# Mutating a nanobody against a Nocardioides PASTA domain-containing protein

The target was a PASTA domain-containing protein from Nocardioides, possibly a single domain of it, with the sequence: GTLFRGDEVRLVVSKGPELVTVPAGLVRSGVADATERLEALGFKVTTERSELYLGLGFVASVSPGEGEQVRKGSTITLYLV

The starting binder was a 113-residue nanobody (VHH): QVQLQESGGGLVQPGGSLRLSCAASGTIIDSFLFGWYRQAPGKERELVASIAFNGKTKYAESVEGRFTISRDNVKNTLYLQMNSLKPEDTAMYYCRDYSSNSWGQGTQVTVSS

Modelled complex:
Amino acid sequence: GTLFRGDEVRLVVSKGPELVTVPAGLVRSGVADATERLEALGFKVTTERSELYLGLGFVASVSPGEGEQVRKGSTITLYLV
Amino acid sequence: QVQLQESGGGLVQPGGSLRLSCAASGTIIDSFLFGWYRQAPGKERELVASIAFNGKTKYAESVEGRFTISRDNVKNTLYLQMNSLKPEDTAMYYCRDYSSNSWGQGTQVTVSS
Repeated sequence: GTLFRGDEVRLVVSKGPELVTVPAGLVRSGVADATERLEALGFKVTTERSELYLGLGFVASVSPGEGEQVRKGSTITLYLV
Repeated sequence: QVQLQESGGGLVQPGGSLRLSCAASGTIIDSFLFGWYRQAPGKERELVASIAFNGKTKYAESVEGRFTISRDNVKNTLYLQMNSLKPEDTAMYYCRDYSSNSWGQGTQVTVSS
């Protein structure tokens, strides 16, 4: 016979990859502190020298940027000054 | 959010000088790291000069000795003194605040005889 579904067809239709926001406050922090914060949130972290590099050991910029939504477990690159 | 506004651009003859200003305003202001960038028609945006919180500066090789970056913490303003200007310096000039990842709208510098 004809079956009427329950109202619940969830929502796997909306099941995209889980996204998390890159936290604020990484820029101007020390590289060790920024790395620790990101790893605690499950990110992978790499570091690179920015074109502004002066050997100071601080984060000049972040890619993907602060506030961007990225896939959980993504690699975040810290560009150092 | 920090807002940046460049000024001081204009038309100048080769060998002339201009002083660009970048006024910062908003709720987040610090002196961590600032840069001046430029973009000429058909070219990629490039770093011109930067200044860090400890006063250390860095310059593109093409402008070293001619340009000086500085800042006035009282006025919350970043400067680029450009001397001995060449036609190759013609570009839109932008300031950038790294703490907020903010850019200004740009000021045009045109060096032409």

Residues are numbered sequentially along each chain, not by an antibody scheme. The target site was largely hydrophobic, comprising strand residues Phe58, Val59, Ala60 and Val81 and loop residues Val27, Arg28, Glu51, Leu52, Tyr53, Leu54 and Leu56. The nanobody met it with all three complementarity-determining regions (CDRs) and part of its framework.

Each candidate was made from, and compared with, the best design so far, called the incumbent. All structures and effects reported here were computed predictions, not measurements.

## 1. Candidate D30S

D30S replaced Asp30 in the binder's CDR1, which had no consistent contact with the target. Our model estimated that the mutation diminished binding, and the starting design remained the incumbent. The candidate could not be placed reliably on the target, and the contacts did not explain the loss.

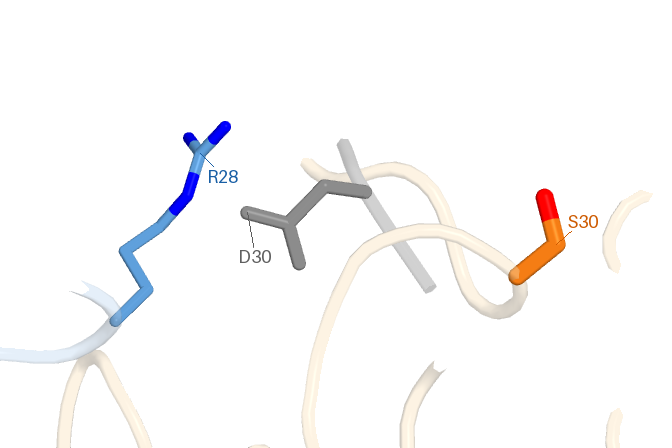
D30S laid onto the earlier design's pose near target Arg28, with the old side chain in gray, the new one in orange and the target in blue. In every panel, a dashed line is a polar contact in that particular model; the text counts only contacts that most of the models share.

## 2. Candidate D30N/S99L

D30N exchanged the same aspartate for its neutral amide, while S99L replaced a CDR3 serine that only grazed target Val27 and Arg28. The pair was predicted to strengthen binding, and both mutations were carried forward. Asn30 made no lasting contact, whereas Leu99 rested against target Arg28. Leucine may suit the aliphatic stretch of that arginine, although this comparison could not separate the two mutations.

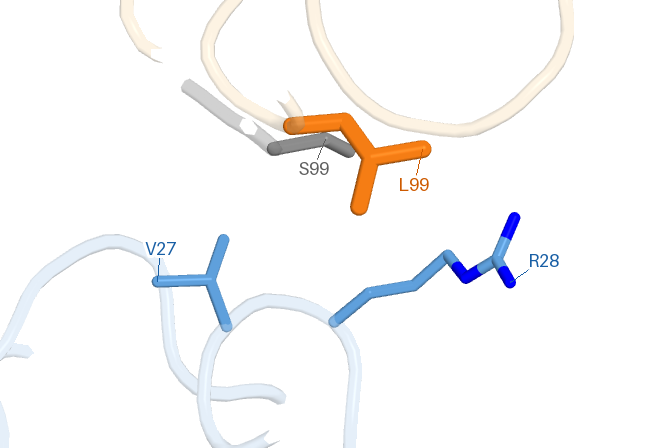
S99L with target Val27 and Arg28.

## 3. Candidate Y98W

Y98W enlarged a CDR3 aromatic residue that, in the incumbent, lay against target Leu52. The variant behaved as an improved binder in the prediction and became the incumbent. Trp98 reached both Leu52 and Ala60 of the target. Binder Phe32 also gained contact with target Val59, and binder Leu33 with target Ala60, suggesting that the larger ring helped seat the nanobody against the strand.

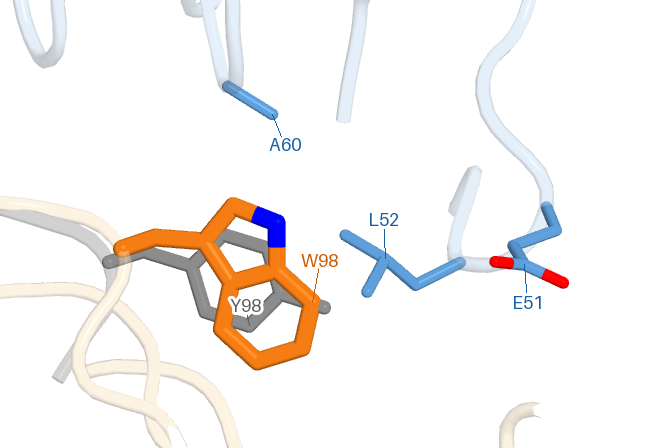
Y98W with target Glu51, Leu52 and Ala60.

## 4. Candidate L33I/F53I

L33I altered a CDR1 leucine touching target Ala60 and Val81, and F53I removed a CDR2 ring that met target Phe58. The computed verdict was a severely impaired binder, and neither mutation was kept. No dependable complex emerged. Isoleucine branches close to the backbone and may have fitted poorly at either position or both.

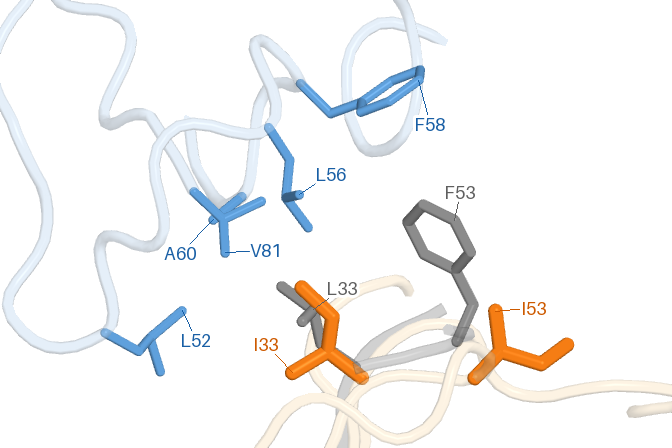
L33I and F53I laid onto the earlier design's pose, with target Leu52, Leu56, Phe58, Ala60 and Val81.

## 5. Candidate A52V/L99W

A52V enlarged a CDR2 alanine in marginal contact with target Leu54 and Leu56, while L99W enlarged the CDR3 leucine beside target Arg28. Our model estimated that the pair greatly diminished binding, so the incumbent stood. The binding geometry was uncertain. Added bulk may have crowded the interface, but neither mutation was examined alone.

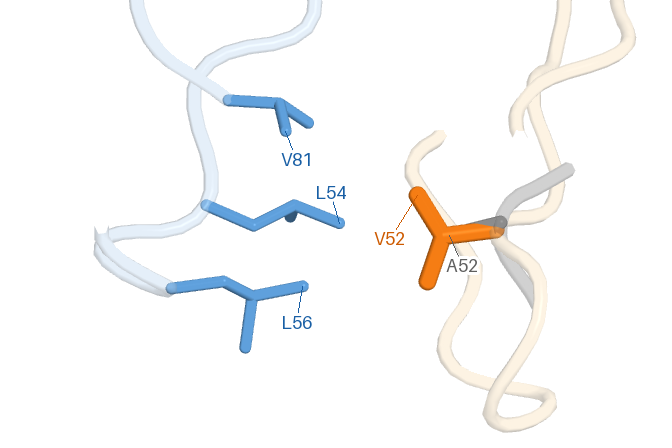
A52V with target Leu54, Leu56 and Val81.

## 6. Candidate S31A/F32L

S31A and F32L changed neighbours in CDR1. Ser31 had formed a backbone hydrogen bond to target Arg28, and Phe32 had nestled among target Val27, Arg28, Phe58, Val59, Ala60 and Val81. The pair was predicted to weaken binding sharply and was dropped. No reliable placement was found. Since alanine can retain a backbone hydrogen bond, loss of the ring seemed the likelier cause, though the pair alone could not establish that.

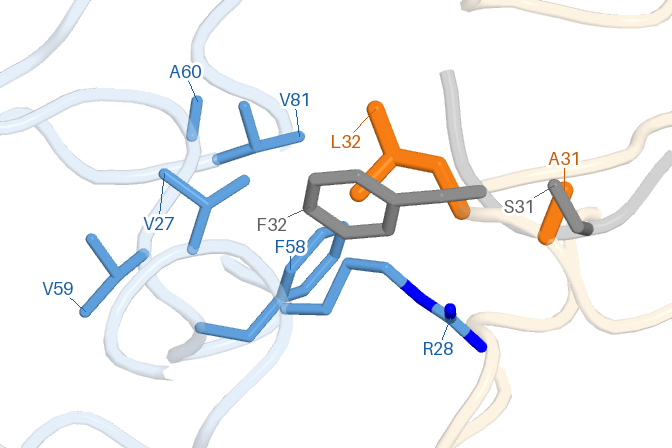
S31A and F32L with target Val27, Arg28, Phe58, Val59, Ala60 and Val81.

## 7. Candidate S31D

S31D put a negative charge at the CDR1 position whose backbone bonded to target Arg28. In the model, the variant behaved about the same as the incumbent, and it was not adopted. Asp31 formed a salt bridge with Arg28 in place of the backbone bond. That exchange, together with the cost of stripping water from charged groups, may have left little net gain.

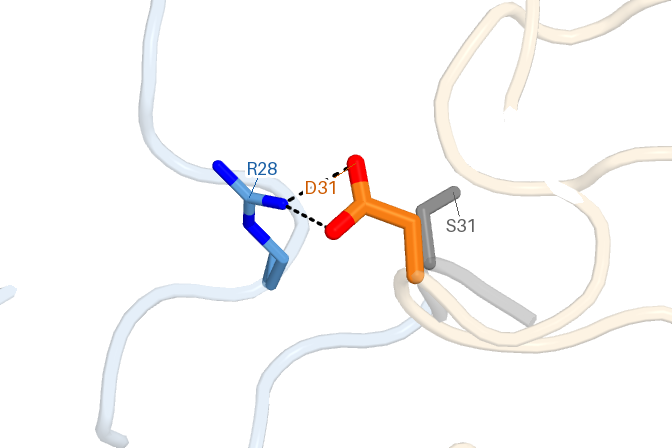
S31D with target Arg28.

## 8. Candidate S50Q

S50Q lengthened a CDR2 serine that touched target Leu52. The predicted verdict was a greatly improved binder, which became the incumbent. Gln50 still touched Leu52, while binder Leu33 lost contact with target Ala60, binder Trp98 with target Leu52, and framework Tyr37 lost its hydrogen bond to target Glu51. Glutamine may have filled the space beside Leu52 more completely, but the contacts alone did not explain so large a gain.

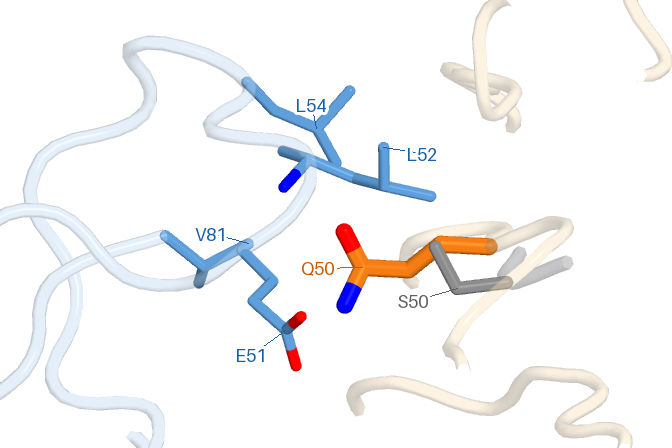
S50Q with target Glu51, Leu52, Leu54 and Val81.

## 9. Candidate F53I

F53I, now made alone, replaced the CDR2 phenylalanine lying against target Phe58. Our model estimated that it greatly diminished binding, and it was discarded. The candidate had no well-defined position on the target. Isoleucine preserves hydrophobicity, so the reach or flat face of the ring probably mattered opposite Phe58.

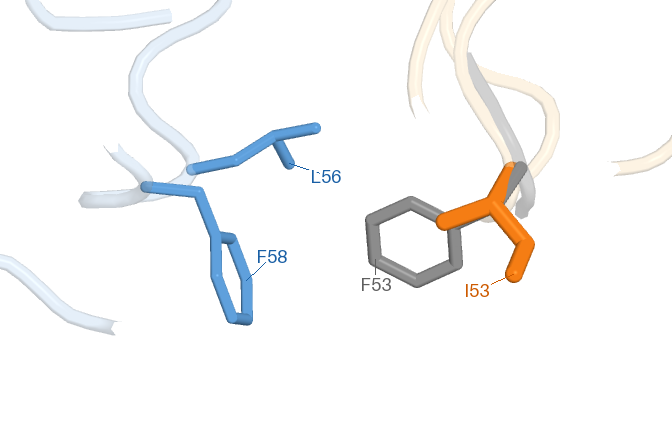
F53I laid onto the earlier design's pose, with target Leu56 and Phe58.

## 10. Candidate F32E

F32E substituted a carboxylate for the CDR1 ring spanning target Val27, Arg28, Phe58 through Ala60, and Val81. It was predicted to weaken binding severely, leaving the incumbent in place. No trustworthy complex was obtained. Although glutamate could in principle pair with Arg28, the rest of this patch is nonpolar and probably accommodated a charge poorly.

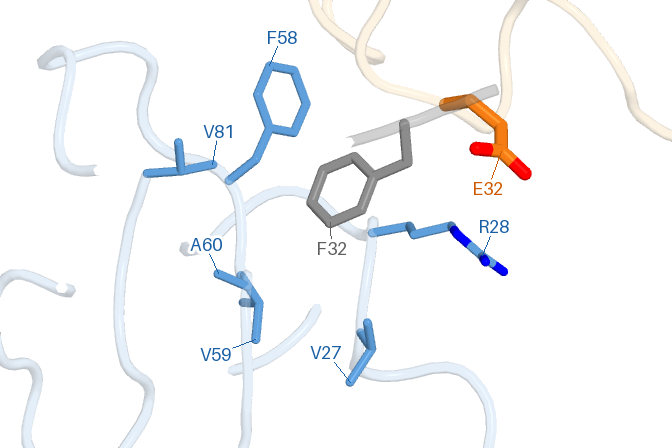
F32E with target Val27, Arg28, Phe58, Val59, Ala60 and Val81.

## 11. Candidate L33F/K56V

L33F enlarged the CDR1 leucine touching target Val81, and K56V shortened a CDR2 lysine resting on target Leu54. The variant behaved as a badly compromised binder in the prediction and was set aside. Its orientation on the target was unresolved. Crowding by Phe33 and lost reach at Val56 were both plausible, and their effects could not be separated.

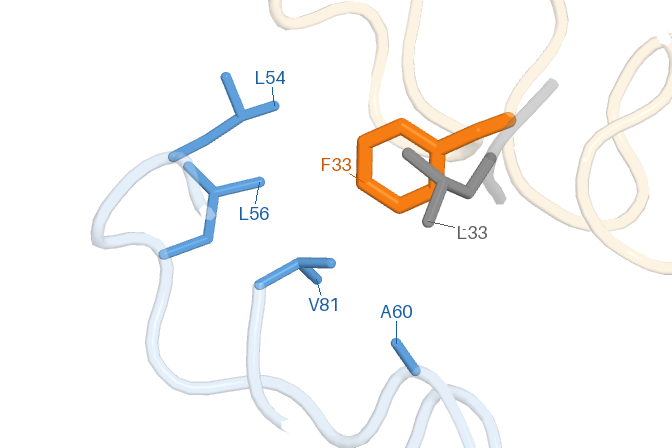
L33F with target Leu54, Leu56, Ala60 and Val81.

## 12. Candidate F32Y

F32Y added a hydroxyl to the CDR1 ring lodged between target Val27, Arg28 and the strand residues. The modelled verdict was a strongly impaired binder, so Phe32 was retained. The model settled on no convincing arrangement. Such a large response to a small addition suggested that the patch offered the hydroxyl too little room or no hydrogen-bond partner.

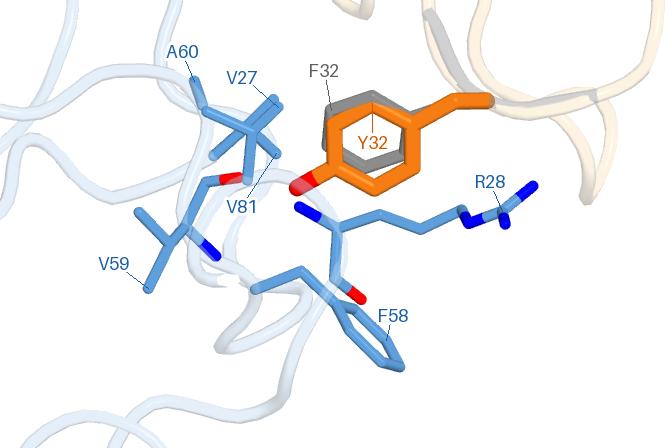
F32Y laid onto the earlier design's pose, with target Val27, Arg28, Phe58, Val59, Ala60 and Val81.

## 13. Candidate F32L

F32L placed a smaller aliphatic side chain against the same target patch, this time with binder Ser31 intact. Our model estimated that it sharply diminished binding, and it was rejected. No reliable complex resulted. F32L was thus damaging without S31A, probably because leucine could not cover the surface that the ring had occupied.

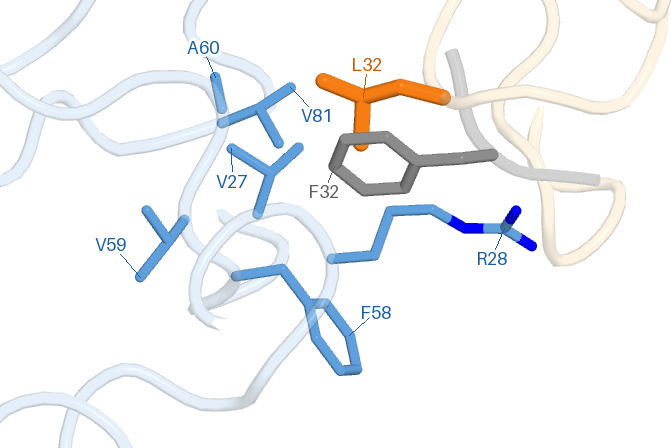
F32L with target Val27, Arg28, Phe58, Val59, Ala60 and Val81.

## 14. Candidate L99S

L99S restored the starting serine in CDR3, where leucine had lain against target Arg28. The reversion was predicted to weaken binding greatly, and Leu99 stayed. The candidate could not be positioned with any certainty. Because binder Asn30 remained, this comparison isolated the value of Leu99 in the incumbent and supported a role for nonpolar packing along the arginine.

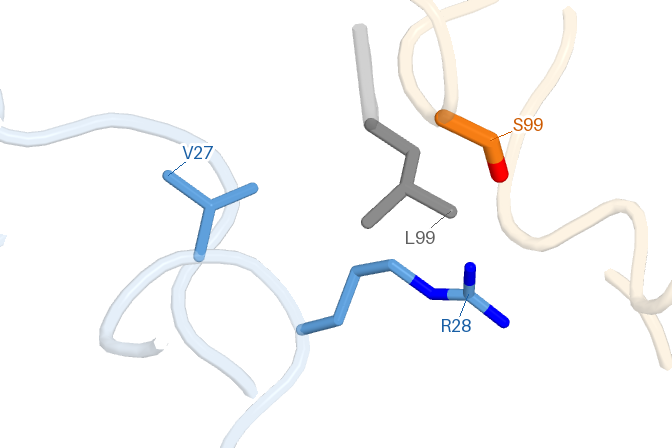
L99S with target Val27 and Arg28.

## 15. Candidate S31K/F32H

S31K introduced a positive charge where the CDR1 backbone bonded to target Arg28, and F32H put a smaller, polar ring on the adjoining hydrophobic patch. In the model, the variant behaved as a heavily compromised binder and was not retained. Its placement was unclear. Repulsion between lysine and Arg28, poor burial of histidine, or both could have been responsible.

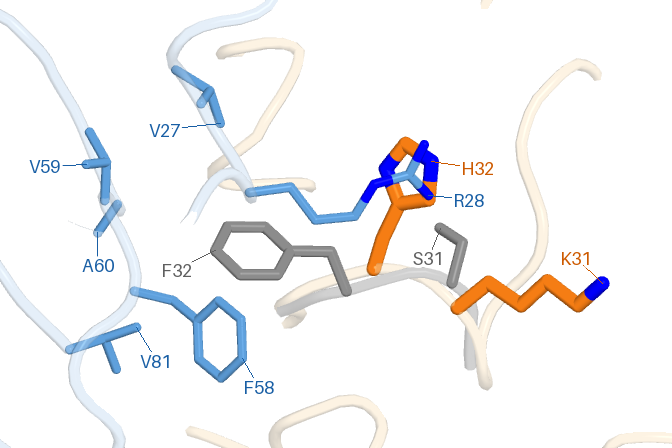
S31K and F32H laid onto the earlier design's pose, with target Val27, Arg28, Phe58, Val59, Ala60 and Val81.

## 16. Candidate L33I

L33I alone moved the branch point of the CDR1 side chain touching target Val81. The computed verdict was a severely impaired binder, and the incumbent was unchanged. No dependable binding mode was found. Leucine and isoleucine are isomers, so the loss probably reflected side-chain shape or its influence on the loop backbone.

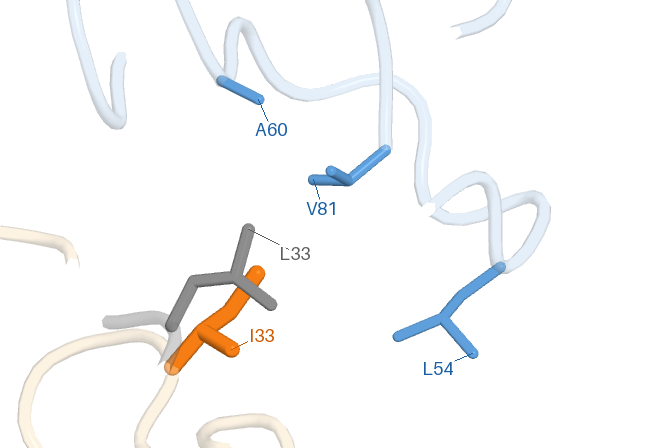
L33I with target Leu54, Ala60 and Val81.

## 17. Candidate F32W

F32W enlarged the CDR1 ring contacting target Val27, Arg28, Phe58 through Ala60, and Val81. Our model estimated that it greatly diminished binding, and it was not kept. Trp32 still touched Arg28, Phe58 and Val81 but lost Val27, Val59 and Ala60. Binder Ser31 lost its bond to target Arg28, and framework Leu47 parted from target Glu51 and Leu52, although binder Trp98 regained Leu52. The indole was probably too large to seat fully and shifted the surrounding interface.

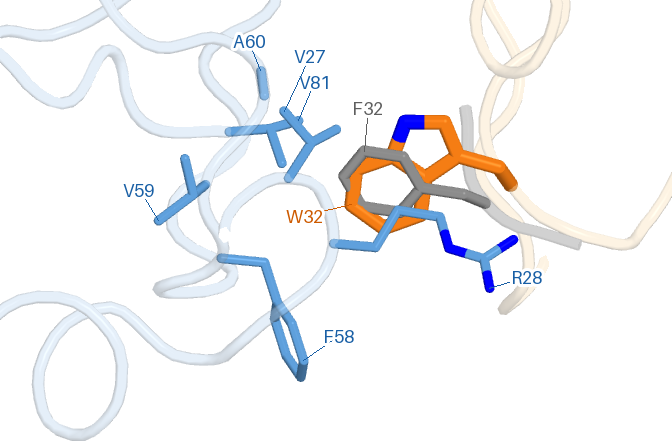
F32W with target Val27, Arg28, Phe58, Val59, Ala60 and Val81.

## The resulting design and the target's preferences

The best design overall was candidate 8, carrying D30N, S50Q, Y98W and S99L. It had a confidently modelled interface and was predicted to bind far better than the starting nanobody.

Its sequence was: QVQLQESGGGLVQPGGSLRLSCAASGTIINSFLFGWYRQAPGKERELVAQIAFNGKTKYAESVEGRFTISRDNVKNTLYLQMNSLKPEDTAMYYCRDWLSNSWGQGTQVTVSS

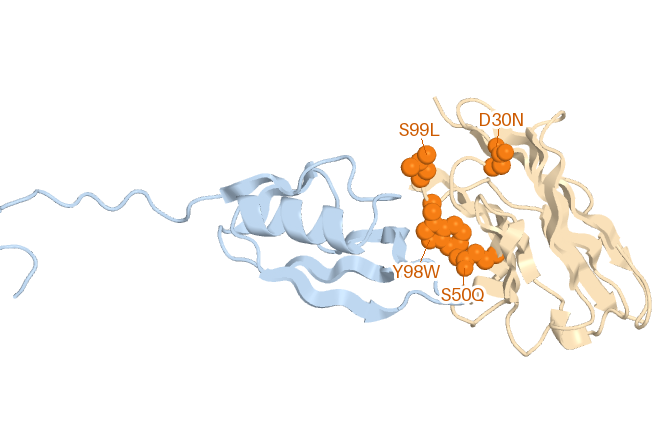
The whole final complex, with the target in pale blue, the binder in pale orange and the side chains that differ from the start as orange spheres.

The predictions favored closely fitted, mostly hydrophobic packing. Binder Phe32 made the broadest contact, bridging target Val27, Arg28 and the strand residues, and outperformed leucine, glutamate, tyrosine and tryptophan. Binder Leu33 against target Val81 and binder Phe53 against target Phe58 were each strongly preferred to isoleucine.

Larger side chains were favored at particular binder positions: glutamine over serine at 50 beside target Leu52, tryptophan over tyrosine at 98 beside target Ala60, and leucine over serine at 99 along target Arg28. Binder Leu47, Lys56 and Lys58 covered the target loop from Glu51 to Leu54, with Lys58 hydrogen bonding to the backbone of target Tyr53, but their individual contributions, like that of binder Asn30, were not isolated. A salt bridge from binder position 31 brought no predicted advantage.

Overall, the predictions favored keeping Phe32, Leu33, Gln50, Phe53, Trp98 and Leu99 in the binder, and avoiding changes of size or polarity at 32, isoleucine at 33 or 53, and serine at 30 or 99.